How does a small protein grip a surface that mixes exposed backbone, greasy patches and long, positively charged side chains? Each calls for different chemistry, and any polar group that gives up its water needs a new partner. That is the problem posed by this site on FapR, a transcription factor from Clostridia.

The target sequence is: MMSQSQSPKKIRQKKLKEYLQENPFLTDDDLAEIFGVSVQTIRLDRLALGIPEVRKRIKSVAEEAFGGVRSLDEGELLGKLLDIELGQYAVSVMDITKEMVSEHGHVRGHVLYAQASSLAIAVIDSEIVLTGSARVRFKRPVLLGEKVIAKATVKTRKGASYLVSVHSKVDNDLVFKGHFIMVAPEKKRQ

We start from a minibinder of 63 residues, with two helices joined by loops and a strand: NEEEEKELKEWIKQNKEQDKLALKFLANITYGADIIIEPDFPLLPKIKKEVKELKEEVDKLDQ

Predicted structure:
């Protein structure tokens, strides 16, 4: 029946490693829910496997991704850059903090806009990127503690101008979208 | 040349001022509506055509 005898702990730890290889952004709370165990059990499993906490995993990914950005400094990006292919797409994540919300607990619109707008700048392979036009729509309120994942995609180009679409999601639910027409007047690529 | 560099620097300055204004405007939002944010200064002539064509592409994406 069983070809190999392993403890339930070792089986869980193997699957946990596999889950984090597929999605390095899963939190201890996410994993605890997936595996039906306490958050402390997940933390101990990570320690046994030498896997750092989610914030350190995200920071490491962000540092690697930002190295290729030409159009802005890391402090000018709102959120943390998770992935980028210059001229094609970029992905960022932003945790919603208390300073970002109104008295009603809803994220202020300029925060969502700034995440999207700065990502649209970052994805363009140019040192100078200007906003020519933006059409945006706010789909629903975003709440304190939610995690916003924004994806910027370069849809097309006309000369020095780029159409960048940004979709921002919470738990795969669209909360914001924007179409940014960006202008890179000096097309100097390294 | 110096004249083109001076024009580009002024364009960059005006674009940054418009970005700051857009952030203040968006502090009070209407959900579900399209909000259009555009510079309040003239585009360079060759860029104006490119932007117009890209706006047509935006309309197609929203269908």
């Amino acid at each position: 029946m069983m070809s190999q005898s392993q403890s339930p702990k070792k089986i869980r730890q193997k699957k946990l490693k596999e889950y984090l290889q597929e999605n390095p952004f899963l939190t201890d709370d996410d994993l605890a829910e997936i595996f039906g165990v306490s958050v402390q059990t997940i933390r101990l499993d990570r320690l046994a496997l030498g896997i750092p906490e989610v914030r350190k995993r995200i920071k490491s990914v962000a540092e690697e991704a930002f190295g290729g950005v030409r159009s802005l400094d890391e402090g000018e990006l709102l959120g943390k850059l998770l992935d980028i292919e210059l001229g094609q797409y970029a992905v960022s994540v932003m945790d919603i903090t208390k300073e970002m919300v109104s008295e009603h607990g809803h994220v202020r619109g300029h925060v969502l806009y700034a995440q999207a707008s700065s990502l649209a700048i970052a994805v363009i392979d140019s040192e100078i990127v200007l906003t020519g036009s933006a059409r945006v729509r706010f789909k629903r309120p975003v709440l304190l503690g939610e995690k916003v994942i924004a994806k910027a995609t370069v849809k097309t180009r006309k000369g020095a101008s780029y159409l960048v679409s940004v979709h921002s999601k919470v738990d795969n639910d669209l909360v914001f979208k924007g179409h940014f027409i960006m202008v890179a007047p000096e097309k100097k690529r390294q | 040349n110096e004249e083109e560099e001076k024009e580009l620097k002024e364009w960059i300055k005006q674009n940054k001022e418009q970005d700051k204004l857009a952030l203040k405007f968006l502090a009070n939002i209407t959900y579900g509506a399209d909000i259009i944010i555009e510079p309040d200064f003239p585009l360079l002539p060759k860029i104006k055509k490119e932007v117009k064509e890209l706006k047509e592409e935006v309309d197609k994406l929203d269908q």

All the structures and effects on binding here are computed rather than measured, so they may be mistaken. Each mutant is made from the best design so far, the incumbent, and compared with it.

## Mutant 1: positions 31 and 40

We change tyrosine 31 to alanine and aspartate 40 to asparagine, and the pair is favored by the calculation. In the binder's loop, alanine gives up the target's Phe138 but still touches its Arg140 and Pro141. Strand position 40 has no lasting contact either way. The first helix gains backbone hydrogen bonds to target Arg108, Gly109 and His110, perhaps by settling closer. We cannot divide the credit, and both substitutions go forward.

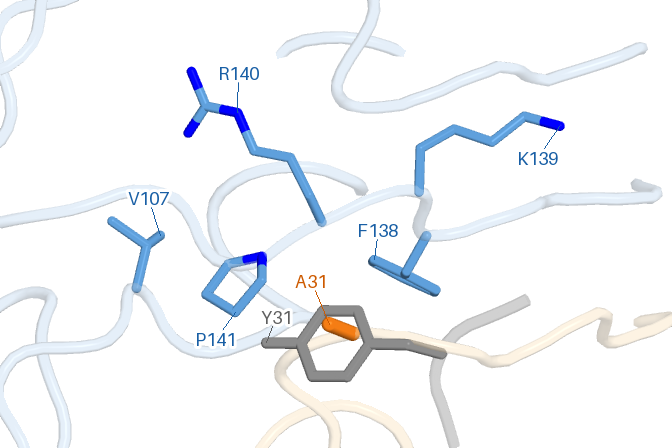
Tyrosine 31 to alanine, with the old side chain gray, the new one orange, and target residues, including Phe138, Arg140 and Pro141, blue. Only one of the repeated predictions is pictured each time, with dashes for its possible hydrogen bonds; a bond that most other predictions lack is treated as absent in the text.

## Mutant 2: positions 26 and 30

Leucine 26 to phenylalanine with threonine 30 to arginine is strongly disfavored. In the first helix, the ring keeps leucine's packing partners and adds target Val136, but a backbone bond to target Gly109 disappears. In the loop, arginine loses threonine's contact with target His106. Extra bulk at either position may unseat this region.

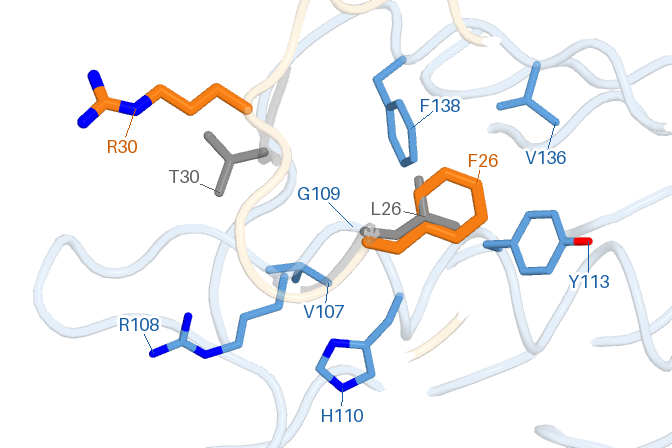
Leucine 26 to phenylalanine and threonine 30 to arginine, near target Gly109, His110, Tyr113 and Phe138.

## Mutant 3: position 36

The calculation disfavors isoleucine 36 to proline. Just before the binder's strand, isoleucine rests against target Arg135, which proline only grazes, and binder Glu38 also slips off target Ser133. With the strand in this arrangement, the rigid ring seems a poor fit.

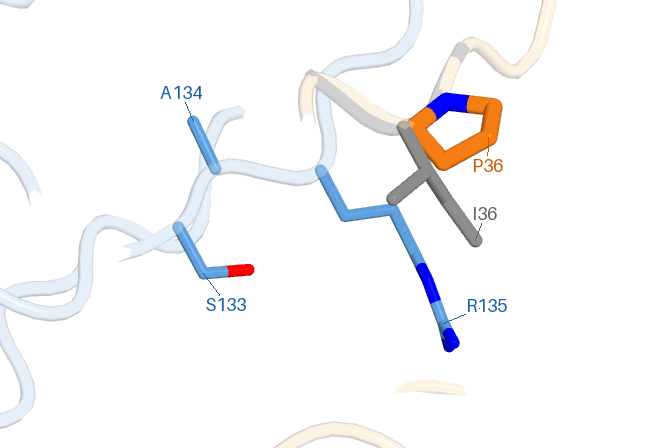
Isoleucine 36 to proline, beside target Ser133, Ala134 and Arg135.

## Mutant 4: position 50

Changing glutamate 50 to methionine, in the second helix, is disfavored. Both side chains lie against target Lys158 and Gly159, but glutamate also hydrogen-bonds to the backbone of target Ala160 and Ser161 and to that serine's hydroxyl. Methionine loses these bonds, which probably explains the cost.

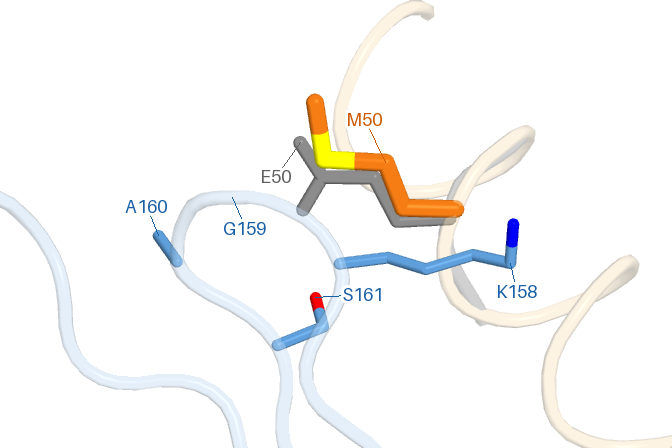
Glutamate 50 to methionine, against target Lys158, Gly159, Ala160 and Ser161.

## Mutant 5: positions 29, 35 and 57

Together, isoleucine 29 to threonine, isoleucine 35 to glutamate and glutamate 57 to isoleucine are disfavored. The new isoleucine on the second helix meets target Leu163, and loop position 35 keeps its backbone bond to target Val136. However, binder residues 26, 27 and 29 lose their backbone bonds to target Arg108 and Gly109, a loss that may outweigh the added packing.

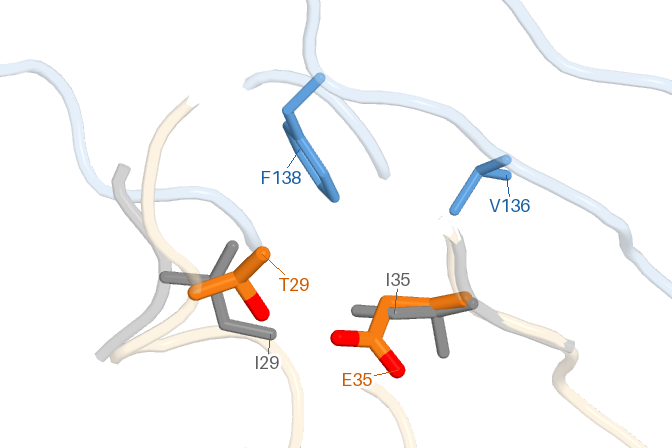
Isoleucine 35 to glutamate and isoleucine 29 to threonine, with target Val136 and Phe138.

## Mutant 6: position 29

Isoleucine 29 to tyrosine is disfavored by the calculation. This loop position still touches target Phe138 and bonds to target Gly109, but binder Leu26 loses its own bond to that glycine. The larger ring may be accommodated at a neighbor's expense.

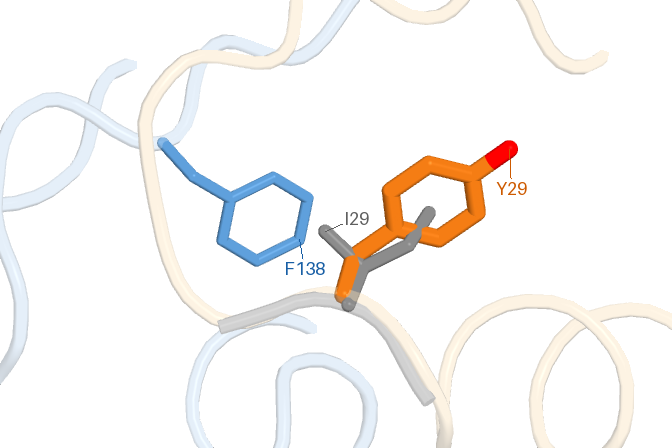
Isoleucine 29 to tyrosine, next to target Phe138.

## Mutant 7: positions 38 and 54

We pair glutamate 38 to serine with leucine 54 to isoleucine, and the result is heavily disfavored. The mutant cannot be placed reliably, leaving only the old contacts to read. From the strand, glutamate touches target Ser133; from the second helix, leucine nestles among target Lys158, Ser161, Tyr162 and Ile181. Serine's shorter reach or isoleucine's branching near the helical backbone could be responsible.

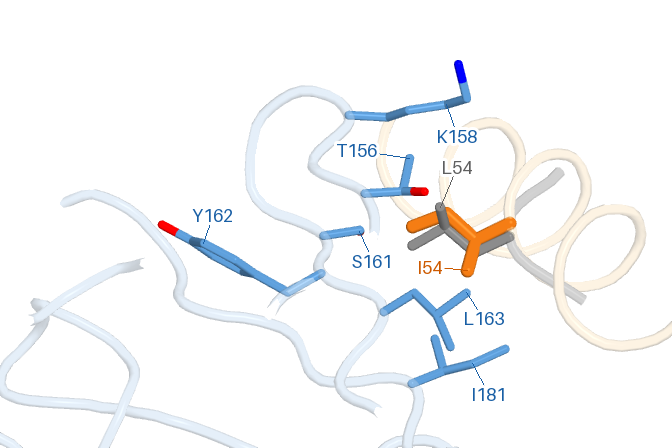
Leucine 54 to isoleucine, among target Lys158, Ser161, Tyr162, Leu163 and Ile181.

## Mutant 8: positions 19 and 34

The calculation disfavors aspartate 19 to glutamate combined with aspartate 34 to tryptophan. The longer acid in the first helix reaches target Tyr113 and hydrogen-bonds to target Ser117. In the loop, tryptophan stays against target Arg137 but forfeits aspartate's salt bridges to it and to Arg135. Those charge pairs plausibly matter more than the gains.

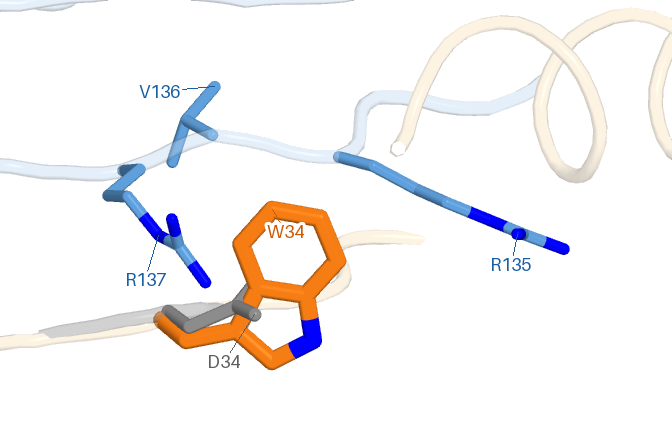
Aspartate 34 to tryptophan, facing target Arg135, Val136 and Arg137.

## Mutant 9: position 38

Glutamate 38 to aspartate, on its own, is strongly disfavored. The charge is unchanged, but the shorter side chain no longer holds target Ser133, and binder Asp34 stops packing against target Arg137. Reach or strand preference may matter here, though these contacts hardly explain so large a penalty.

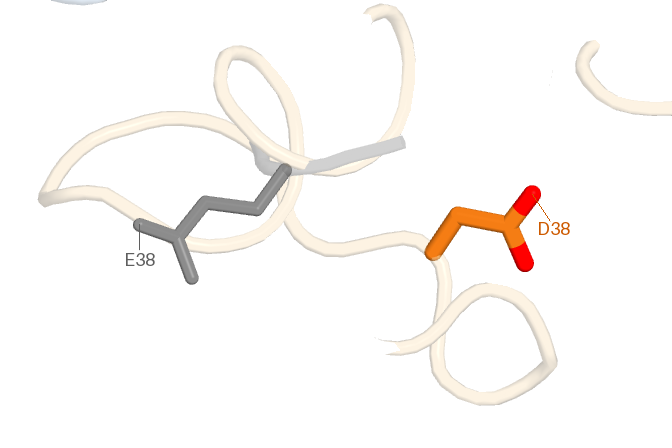
Glutamate 38 to aspartate, with the old binder overlaid on the new pose and no target residue near enough to draw.

## Mutant 10: positions 29, 50 and 61

Isoleucine 29 to alanine, glutamate 50 to isoleucine and leucine 61 to methionine are disfavored by a wide margin, and no dependable pose emerges. In the incumbent, these positions meet the target at Phe138, the turn around Ala160, and His179, respectively. Losing glutamate's hydrogen bonds is a reasonable suspect after mutant 4, but the other substitutions may contribute.

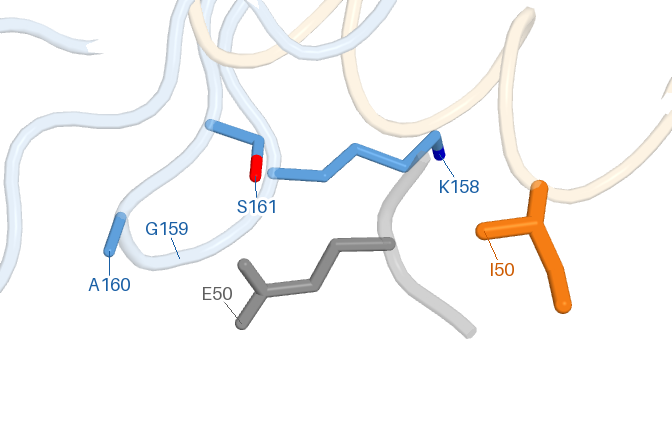
Glutamate 50 to isoleucine, with the mutant overlaid on the earlier pose beside target Lys158 through Ser161.

## Mutant 11: positions 38 and 55

With glutamate 38 to isoleucine and lysine 55 to asparagine, the design is disfavored. Isoleucine only brushes target Gly132 and Ser133. Asparagine, on the second helix, keeps lysine's contact with target Ile181 and adds a hydrogen bond to target Ser133. That may not repay the salt bridges lost between binder Asp34 and target Arg135, and binder Asp62 and target Arg137.

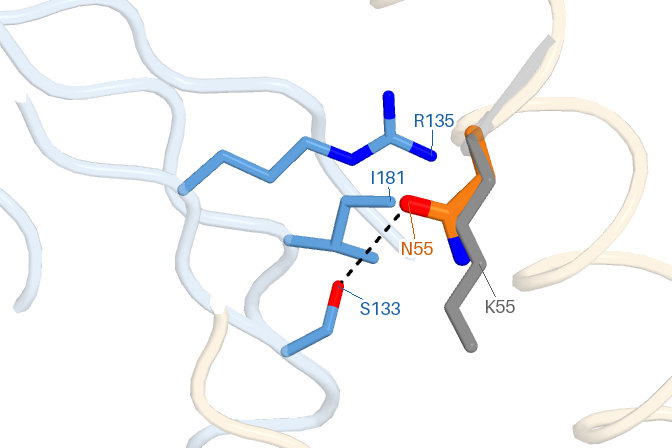
Lysine 55 to asparagine, with target Ser133, Arg135 and Ile181.

## Mutant 12: positions 15 and 35

Asparagine 15 to glycine plus isoleucine 35 to glutamine is disfavored. Glycine abandons the packing on target Leu130 and the hydrogen bond to the backbone of target Thr131, and it may loosen the first helix. Glutamine preserves the loop's backbone bond to target Val136, although nearby binder Ala33 loses its bond to target Phe138.

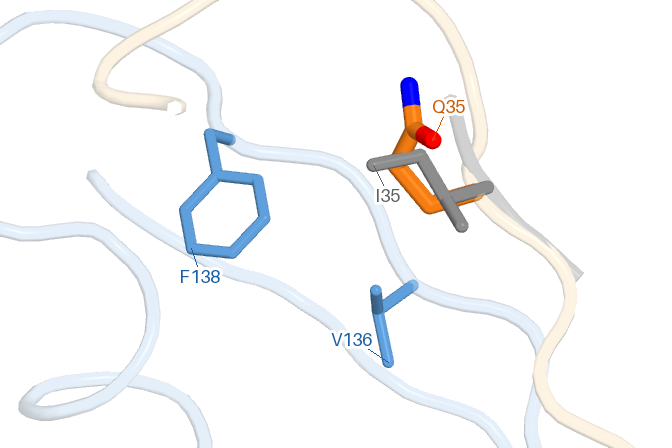
Isoleucine 35 to glutamine, beside target Val136 and Phe138.

## Mutant 13: positions 22, 38 and 39

Now take alanine 22 to valine, glutamate 38 to glutamine and proline 39 to phenylalanine, a combination favored by the calculation. From the first helix, valine reaches target Tyr113, where alanine has no stable contact. Glutamine trades packing on target Ser133 for a hydrogen bond to the backbone of target Gly132.

Phenylalanine keeps proline's contact with target Thr131 and adds both packing and a backbone bond at Gly132. Unlike proline, it has an amide hydrogen, which may help the strands pair. No substitution is tested alone, and all three enter the incumbent.

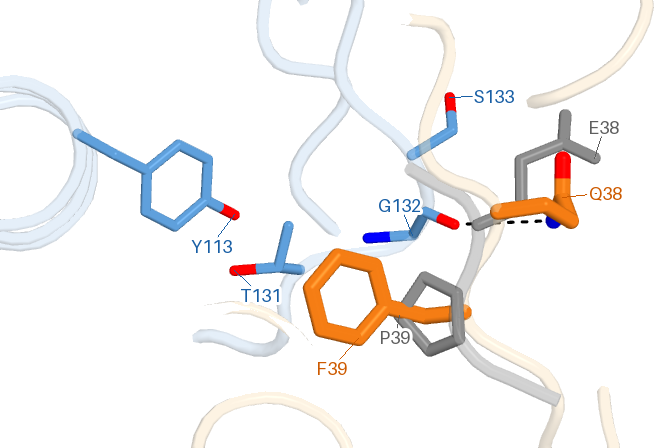
Proline 39 to phenylalanine and glutamate 38 to glutamine, with target Tyr113, Thr131, Gly132 and Ser133.

## Mutant 14: position 33

Trimming alanine 33 to glycine is disfavored. The loop's backbone bond to target Phe138 gives way to glancing contact, and binder Asp34 and Asp62 no longer pack against target Arg137. Glycine could make the same bond, so added flexibility is a likely cause.

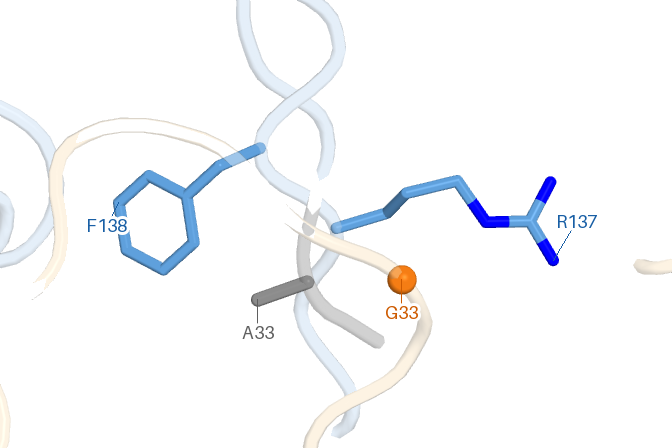
Alanine 33 to glycine, near target Arg137 and Phe138.

## Mutant 15: positions 36 and 61

Isoleucine 36 to leucine with leucine 61 to isoleucine is neither favored nor disfavored. Position 36 still lies against target Arg135, while position 61 loosens on target His179. Binder Glu57 gains contact with target Thr156 and Leu163, and binder Gln38 loses its bond to target Gly132. These changes may roughly cancel, and the incumbent stays.

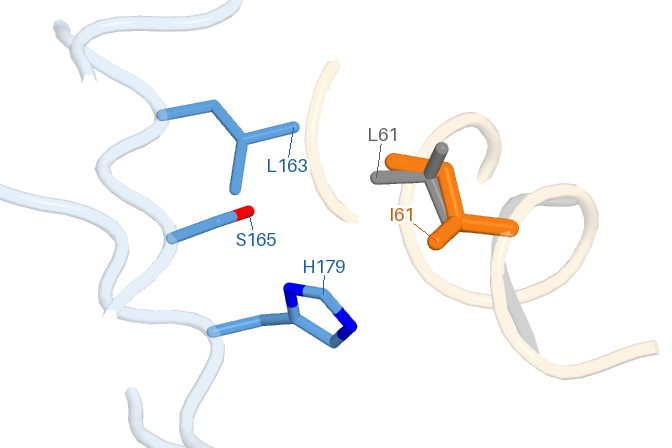
Leucine 61 to isoleucine, by target Leu163, Ser165 and His179.

## Mutant 16: position 36

Isoleucine 36 to proline comes up again, and this time it is favored and carried forward. Proline keeps isoleucine's contact with target Arg135 and adds Arg137, to which the backbone of binder Asp34 now bonds. Some contacts go, including that of binder Ala31 with target Arg140.

The strand also pairs differently: binder Phe39 now bonds to target Ala134 instead of Gly132. Since mutant 3, the incumbent has changed only at positions 22, 38 and 39, so those substitutions presumably allow an alignment that suits proline.

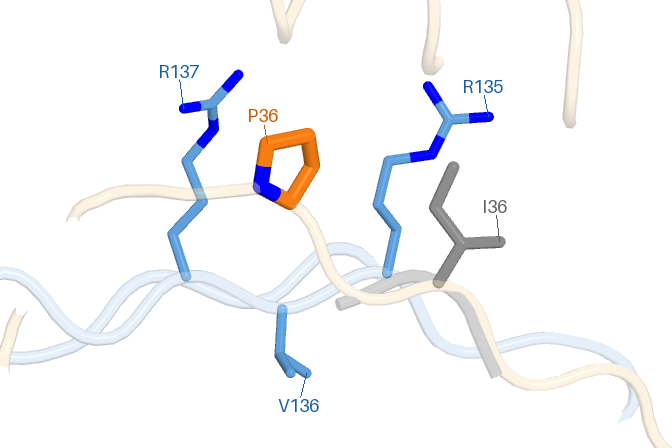
Isoleucine 36 to proline, with the old binder overlaid on the new pose beside target Arg135, Val136 and Arg137.

## Mutant 17: positions 26, 39 and 55

Leucine 26 to serine, phenylalanine 39 to valine and lysine 55 to valine are sharply disfavored, with no trustworthy pose to inspect. In the incumbent, leucine sits among target Gly109, His110, Tyr113 and Phe138, phenylalanine covers target Ala134, and lysine leans on target Ile181. Shrinking all three probably strips packing from both helices and the strand at once.

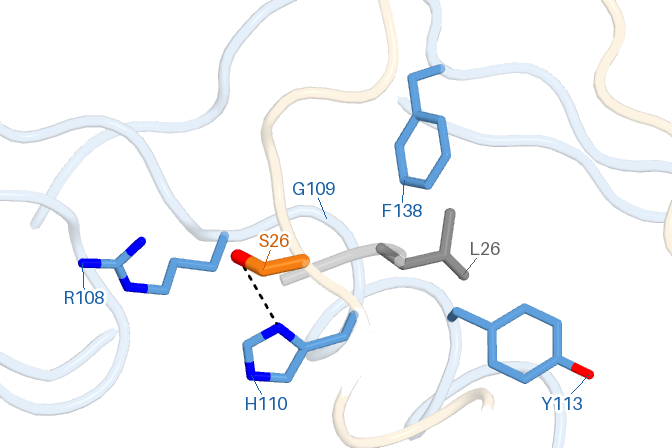
Leucine 26 to serine, among target Gly109, His110, Tyr113 and Phe138.

## What this target wants

The best design overall is mutant 16, with the sequence: NEEEEKELKEWIKQNKEQDKLVLKFLANITAGADIPIQFNFPLLPKIKKEVKELKEEVDKLDQ

It carries valine 22, alanine 31, proline 36, glutamine 38, phenylalanine 39 and asparagine 40. The calculation strongly favors it over the start and models its interface with confidence.

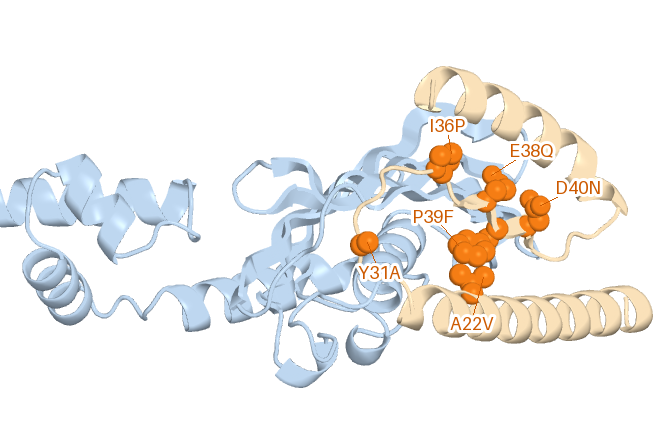
The whole final complex, with the target pale blue, the binder pale orange and side chains that differ from the start as orange spheres.

The predictions favor a binder that pairs its backbone along the target from Gly132 to Phe138, here through binder Ala33, Asp34, Ile37, Phe39 and Phe41. They prefer a long polar side chain at binder position 38, and proline at 36 only in the company of Val22, Gln38 and Phe39.

Around the target's His110, Tyr113 and Phe138, they favor the binder's aliphatic Val22, Leu23, Leu26 and Ile29, with backbone bonds to target Arg108 through His110 intact. Binder Trp11 and Asn15 cover target Leu130. On the second helix, the favored design lays Leu54, Val58 and Leu61 against the target's sheet and uses Glu50 to accept hydrogen bonds from target Ala160 and Ser161. Acids at binder positions 34 and 62 meet the target's basic patch around Arg137.

The predictions argue against tyrosine at binder position 29, glycine at 33, a shortened side chain at 38 and a nonpolar one at 50, and, less directly, against replacing Leu26 or Leu54. An added contact is no guarantee: the salt bridge from binder Asp59 to target Arg135 appears in many disfavored mutants. What the predictions favor is close packing that comes with backbone pairing and well-matched polar partners.